# Designing a minibinder against a PadR-type regulator

The binder covers a surface made of a helix, neighbouring strands and a loop, on the N-terminal domain of a PadR-type transcription regulator from Bacteroidota.

Target sequence: MSTKNYETELLTAWEETYKKGQLSFWMLLSINSQSRYVEEIQDSIKELTNGYIDCEHQSIYRSLRKFHKLEIVDFELKPGQKGPDRKYYFLTKLGKKLLQEFTARNINIFYDKKIKNLLKEITS

Starting binder, 94 residues: SEEEKKRKRALLEELVRQATALFEKMKAKGPGKASPEEREELKKLLVQAGEVAKELGLNVDEQFSDYAANADKGDFDDEEFEDLIEILKRTLKQ

Predicted complex (target, then binder):
Amino acid sequence: MSTKNYETELLTAWEETYKKGQLSFWMLLSINSQSRYVEEIQDSIKELTNGYIDCEHQSIYRSLRKFHKLEIVDFELKPGQKGPDRKYYFLTKLGKKLLQEFTARNINIFYDKKIKNLLKEITS
Amino acid sequence: SEEEKKRKRALLEELVRQATALFEKMKAKGPGKASPEEREELKKLLVQAGEVAKELGLNVDEQFSDYAANADKGDFDDEEFEDLIEILKRTLKQ
């Protein structure tokens, strides 16, 4: 195995772990402003992340079930006009509150001047 | 025909009964104790039930269709199986 192939495998493994940890944030963000069914959630995540996260429907369903049990998301079952019945997922009041708190604690930290400067040193 | 619809509806009811019975047997063994063979058989029953429901013109929930289309690509957990069976039971009420 070449050194370049090994380095690629290491980075890929790291990125897969990182993406799994981020999926819930992007999913909840995708339904913050409007309800969406799973295909629309998948499309929204892909668009918001510029293709970085392109997850399967099953991953989204499993995540939605988890957050539904926690009362962070809910859904409305709507009959399809020209297709199947669909669950349209949305954030509950609790979900919106927790997304705001999560964002302030975990996302907005990257806009801190000290952190931005450290990151610039890595990519310069 | 009406006779064909009646036969297919009876088949759908039987497939749902078989899927429910197998799932209850699997749950009785405890979490994670069902064999791969039992899980594959349950997946086959659910896929077959979905096909019959479609042939009857019944409106099957998109979640079910997504899982059925990908049944050969991964395993389902007990909560997923339970959701799929419940979707079929609702479909039968049409």

The structures and effects described here are a model's predictions, unverified by experiment. Each variant is compared with its parent, the best design so far, and all edits are to the binder.

## Around the target's Gln58 and Arg62

Q: What do Ala69Lys, Gly74Leu and Asp75Glu do together?

A: They are predicted to boost binding, and the variant becomes the parent. In a binder loop, Leu74 rests against target Gln58, a contact glycine lacked and a plausible source of the gain. Glu75 keeps the backbone hydrogen bonds to target Gln58 and Arg62. Binder position 69 makes no lasting contact either way.

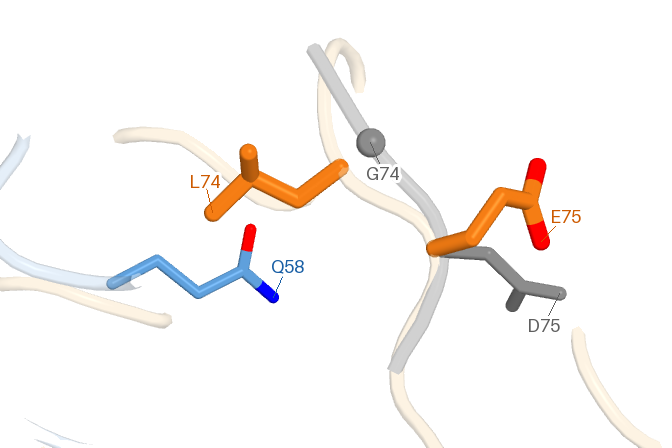
Asp75Glu and Gly74Leu near target Gln58, with old side chains gray, new ones orange and target residues blue. Only one of the repeated predictions is pictured each time, with dashes for its possible hydrogen bonds; only those that persist from model to model count as bonds in the text.

Q: What about Phe23Tyr with Lys69Ala?

A: Predicted affinity is about the same, so the parent stays. Neither position, in binder helices 1 and 3, steadily touches the target. This suggests that the binder's Lys69 contributed little to the previous gain.

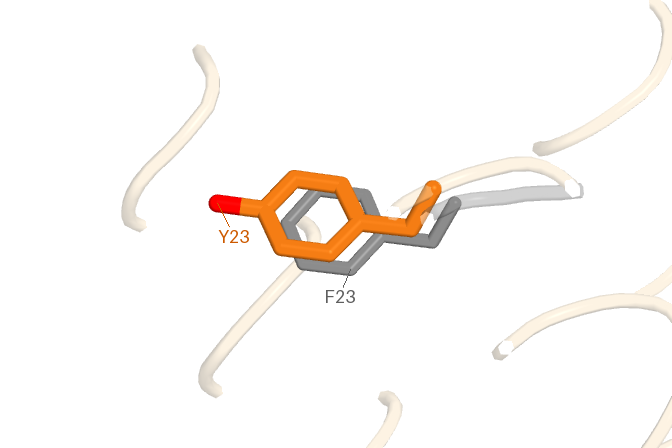
Phe23Tyr, with no target residue close enough to draw.

Q: How do Asp66Val, Glu80Tyr and Arg90Lys fare?

A: The variant ranks far worse, with no reliable placement on the target. In the parent, Asp66 on helix 3 hydrogen-bonds to target His57 and Tyr61, while Glu80 on helix 4 hydrogen-bonds to Gln58 and pairs with Arg62. Both negative charges disappear, which may explain the result. Lys90 retains a positive charge where arginine sat near target Lys87.

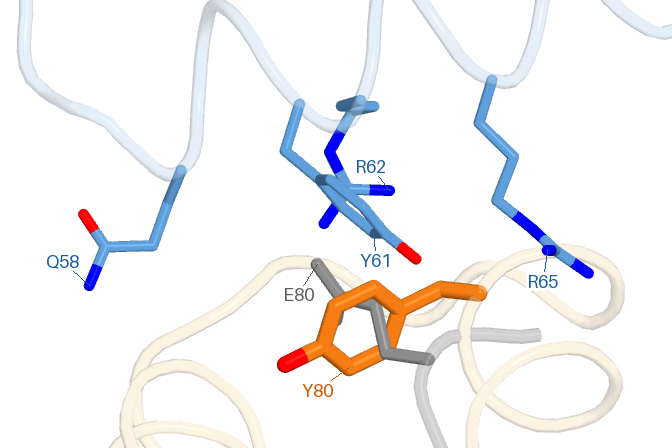
Glu80Tyr with target Gln58, Tyr61, Arg62 and Arg65.

## The start of helix 3 and the target's loop

Q: What follows from Asp61Glu, Glu62Gln and Gln63Met?

A: Predicted affinity is higher, and all three carry forward. Gln62 keeps the backbone hydrogen bond to target Asp85 and the packing on Pro84. It gives up contact with Tyr37 and a salt bridge to Arg86, but also removes a negative charge near target Glu39, perhaps a worthwhile trade. Met63 still lies against target Tyr61, without glutamine's hydrogen bond to Lys87. Binder Glu61 only grazes the target.

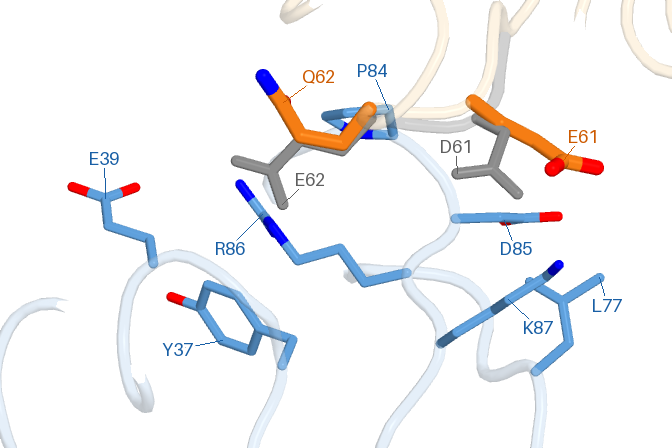
Glu62Gln and Asp61Glu with target Glu39, Pro84, Asp85, Arg86 and Lys87.

Q: And Gln62Tyr, Glu75Leu and Glu80Tyr?

A: The predicted effect is strongly negative, and no convincing complex emerges. Gln62 and Glu75 hydrogen-bond through their backbones, which the replacements could in principle still do. Tyr80, however, cannot form a salt bridge with target Arg62, making it a suspect again.

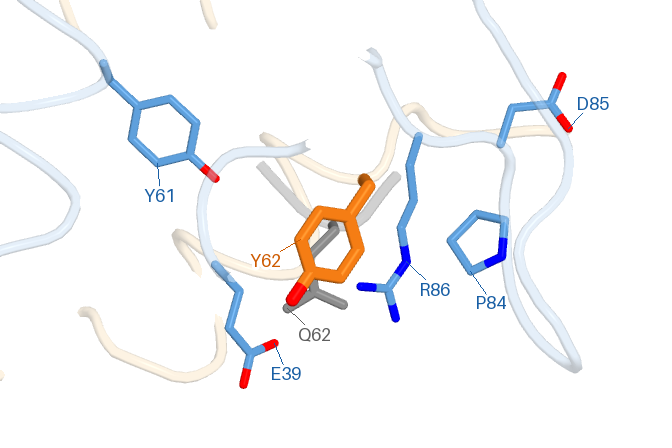
Gln62Tyr with target Glu39, Tyr61, Pro84, Asp85 and Arg86.

## Helices 2 to 4 and the target's helix

Q: How does the model judge Glu61Asp, Asp66His and Tyr67Leu?

A: It ranks them far worse and cannot place the binder with confidence. Binder position 61 was only lightly engaged, so suspicion falls on the helix 3 pair. Asp66 loses its carboxylate, and Tyr67 loses the ring that lay against target Gln58 and Tyr61.

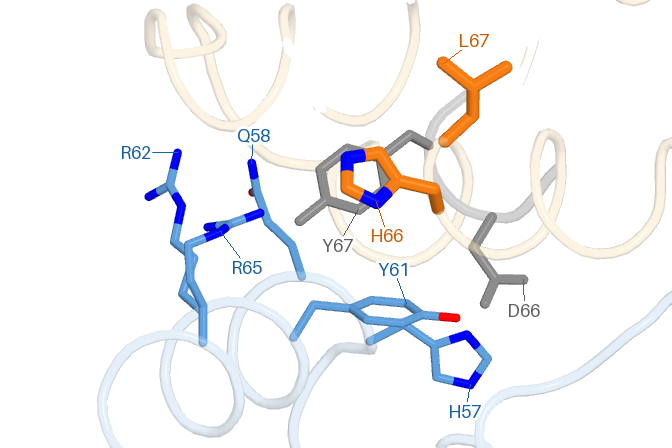
Asp66His and Tyr67Leu, laid onto the parent's pose, with target His57, Gln58 and Tyr61.

Q: What comes of Lys54Glu and Glu55Gln?

A: The pair is predicted to boost binding and joins the parent. Neither helix 2 position holds a steady contact, before or after. Elsewhere, Asp66 loses its hydrogen bond to target His57, and Glu79 a salt bridge to target Arg65. The contacts do not explain this gain.

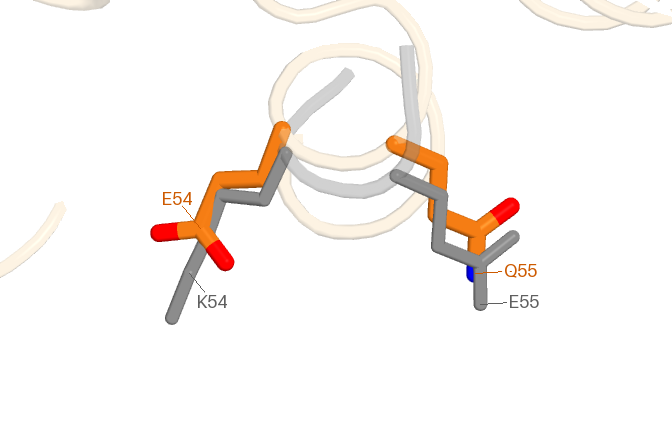
Lys54Glu and Glu55Gln, with no target residue within drawing range.

Q: Where do Tyr67Glu, Glu79Tyr and Arg90Asp lead?

A: To far lower predicted affinity and an uncertain binding position. Asp90 might have suited nearby target Lys87, but the variant also removes Tyr67's ring and the acid through which Glu79, on helix 4, pairs with target Lys69. Those losses may outweigh any benefit.

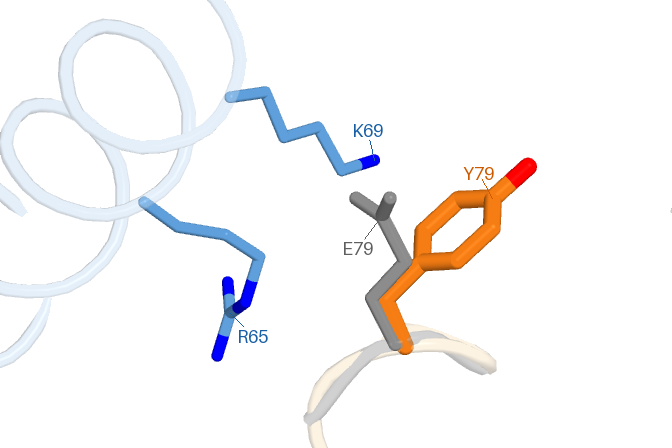
Glu79Tyr, laid onto the parent's pose, with target Arg65 and Lys69.

Q: What happens with Met63Glu, Leu74Ile and Asp83Glu?

A: This variant ranks better and becomes the parent. Glu63 keeps the packing on target Tyr61 and adds salt bridges to Arg65 and Lys87. On helix 4, position 83 switches its salt bridge from Arg65 to Lys87, while Ile74 still rests on Gln58. The extra charge pairing probably helps, though no edit is tested alone.

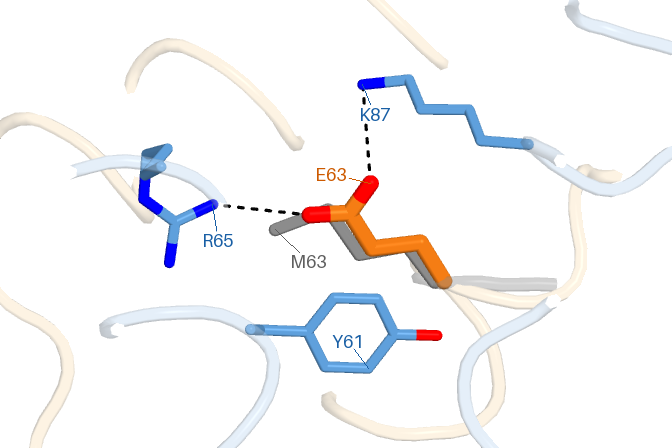
Met63Glu with target Tyr61, Arg65 and Lys87.

## Around the target's Tyr61 and Arg65

Q: What is the effect of Asp66Thr, Tyr67His and Glu79Leu?

A: They are predicted to diminish binding sharply, leaving no trustworthy pose. In this parent, Tyr67 also hydrogen-bonds to target Arg65, which the shorter histidine may not reach. Threonine drops the acid beside target Tyr61, and leucine cannot pair with target Lys69.

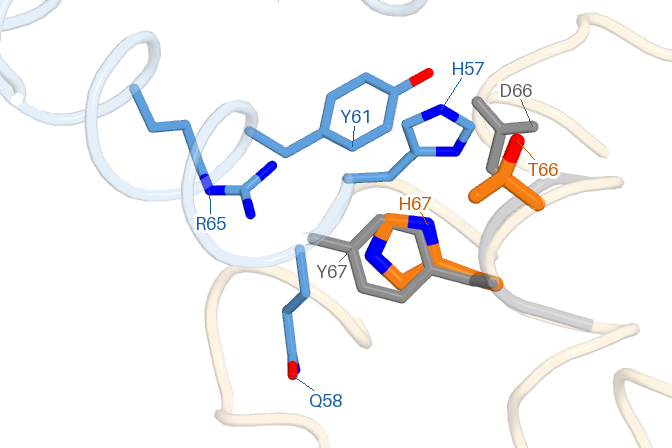
Asp66Thr and Tyr67His, laid onto the parent's pose, with target His57, Gln58, Tyr61 and Arg65.

Q: What if the edits are Gln62Arg and Glu63Arg?

A: Predicted affinity is much lower, and the model settles on no complex. Gln62 lay against target Pro84 and Arg86, and Glu63 paired with Arg65 and Lys87. Two arginines here would face positive charges, so repulsion is a likely cause.

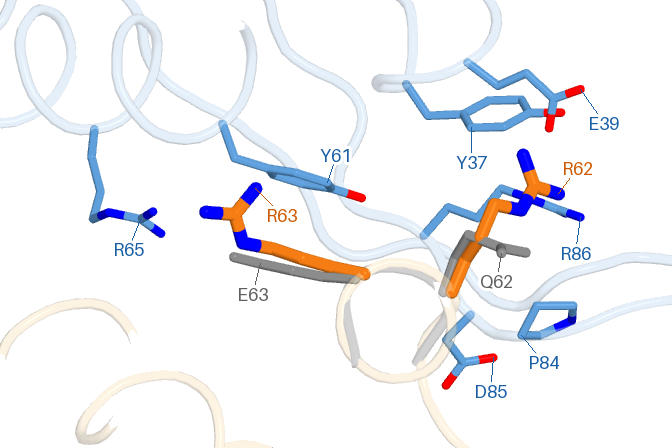
Glu63Arg and Gln62Arg, laid onto the parent's pose, with target Tyr61, Arg65 and Arg86.

Q: How do Asp66His and Arg90Met compare with the parent?

A: They rank worse. His66 keeps the packing on target His57 and Tyr61 and the hydrogen bond to Tyr61, and adds one to Glu39. Met90 removes a like charge near Lys87, and binder Asn59 and Glu61 gain packing on target Asp85. These contacts look favorable and do not explain the decline.

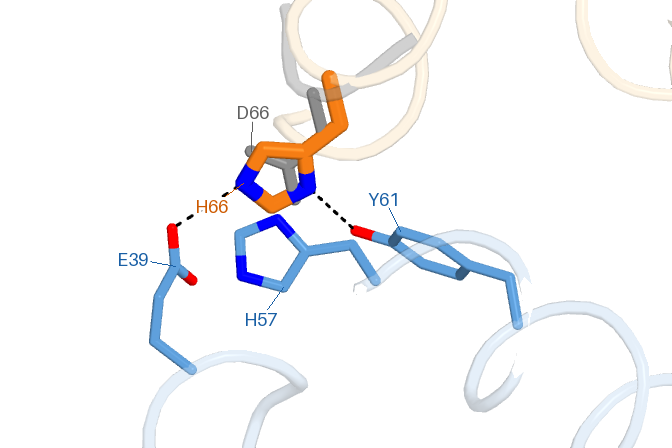
Asp66His with target Glu39, His57 and Tyr61.

## The binder's loops and the flanking helices

Q: What do Glu63Leu, Ile74Met and Glu75Tyr bring?

A: A strongly negative predicted effect, with no dependable pose. Leu63 cannot make glutamate's salt bridges, but uncharged methionine served here in an earlier parent. The changes to the loop that meets target Gln58 and Arg62 may therefore share the blame.

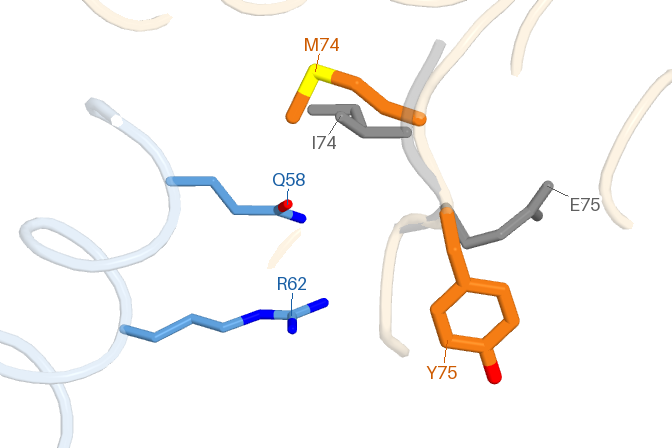
Glu75Tyr and Ile74Met, laid onto the parent's pose, with target Gln58 and Arg62.

Q: And Gln62Asp, Ile74Val and Glu80Leu?

A: The variant ranks far worse, and its placement is unresolved. Glu80 by now pairs with both target Arg62 and Arg65 and hydrogen-bonds to Gln58, none of which leucine's side chain can do. Asp62 may also bring charge back near target Glu39, and Val74 offers Gln58 less surface.

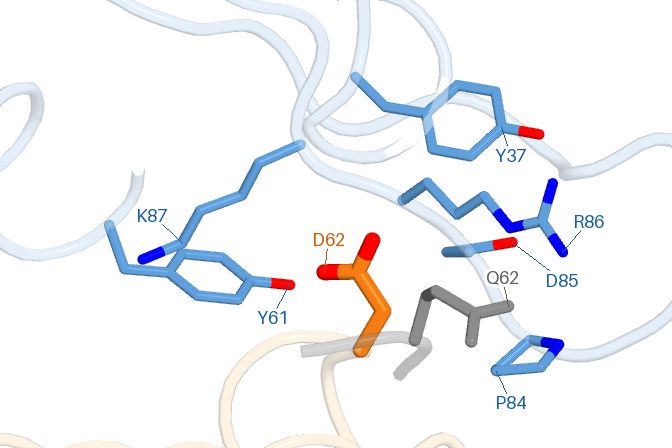
Gln62Asp with target Tyr37, Pro84, Asp85, Arg86 and Lys87.

Q: What results from Glu61Gln, Asp66Ser and Tyr67Phe?

A: Predicted affinity is far lower. Gln61 still touches target Leu77, but Ser66 leaves His57 and Tyr61 for a hydrogen bond to Glu39. Phe67 keeps only its packing on target Tyr61, losing Gln58 and the hydrogen bond to Arg65. That arginine trades binder Glu63 for Asp77 and Glu79. The losses at 66 and 67 seem the likeliest cause.

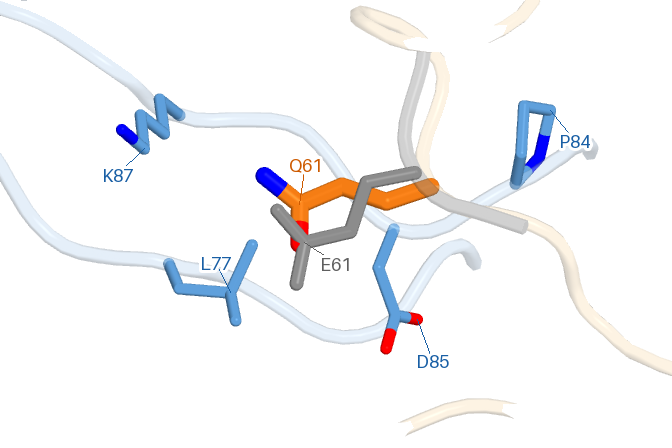
Glu61Gln with target Leu77, Pro84, Asp85 and Lys87.

Q: How do Tyr67Met, Glu79Asp and Glu80Asp perform?

A: They are predicted to diminish binding greatly. Both aspartates keep their salt bridges, but Asp80 loses its packing and its hydrogen bond to target Gln58. Met67 touches only Gln58, giving up target Tyr61 and Arg65. Binder Glu75 also loses its backbone bond to Gln58 and Asp66 its packing on His57, while Gln62 and Glu83 gain contacts. Keeping the charges appears not to be enough.

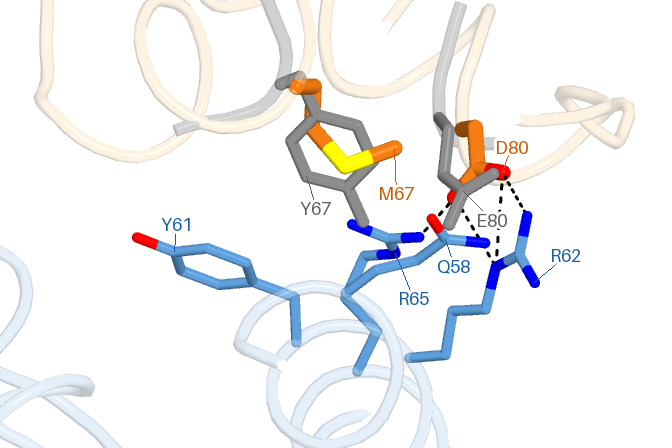
Glu80Asp and Tyr67Met with target Gln58, Tyr61, Arg62 and Arg65.

## What the target wants

The best design is the parent formed by Met63Glu, Leu74Ile and Asp83Glu. It ranks far better than the start, with a confidently predicted interface.

Final sequence: SEEEKKRKRALLEELVRQATALFEKMKAKGPGKASPEEREELKKLLVQAGEVAEQLGLNVEQEFSDYAKNADKIEFDDEEFEELIEILKRTLKQ

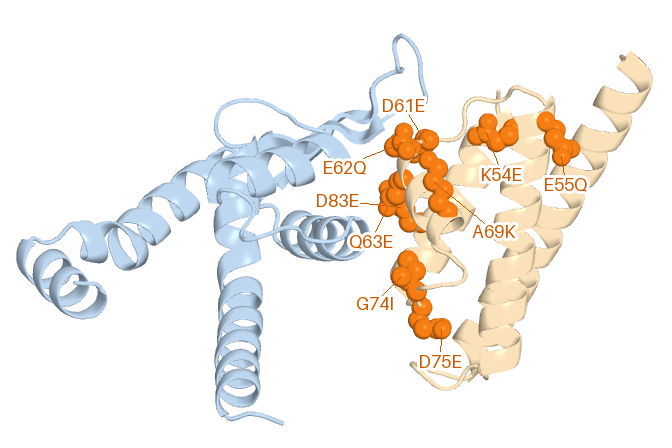
The final complex, with the target pale blue, the binder pale orange and side chains that differ from the start as orange spheres.

The predictions favor an acidic face opposite the target's basic residues. Binder Glu63 pairs with Arg65 and Lys87, Asp77 with Arg62, Glu79 with Lys69, Glu80 with Arg62 and Arg65, and Glu83 with Lys87.

They also favor binder Asp66 and Tyr67 against target Tyr61, and an aliphatic side chain such as leucine or isoleucine at 74 against Gln58. Binder Asn59 and the backbone of neutral Gln62 hold target Asp85, while the backbone of Glu75 holds Gln58 and Arg62.

The changes to avoid are positive charges at binder positions 62 and 63, and replacements of Asp66, Tyr67, Glu79 or Glu80. Every variant making one of them ranks worse, although each carries several edits, so the share of any single position remains an inference.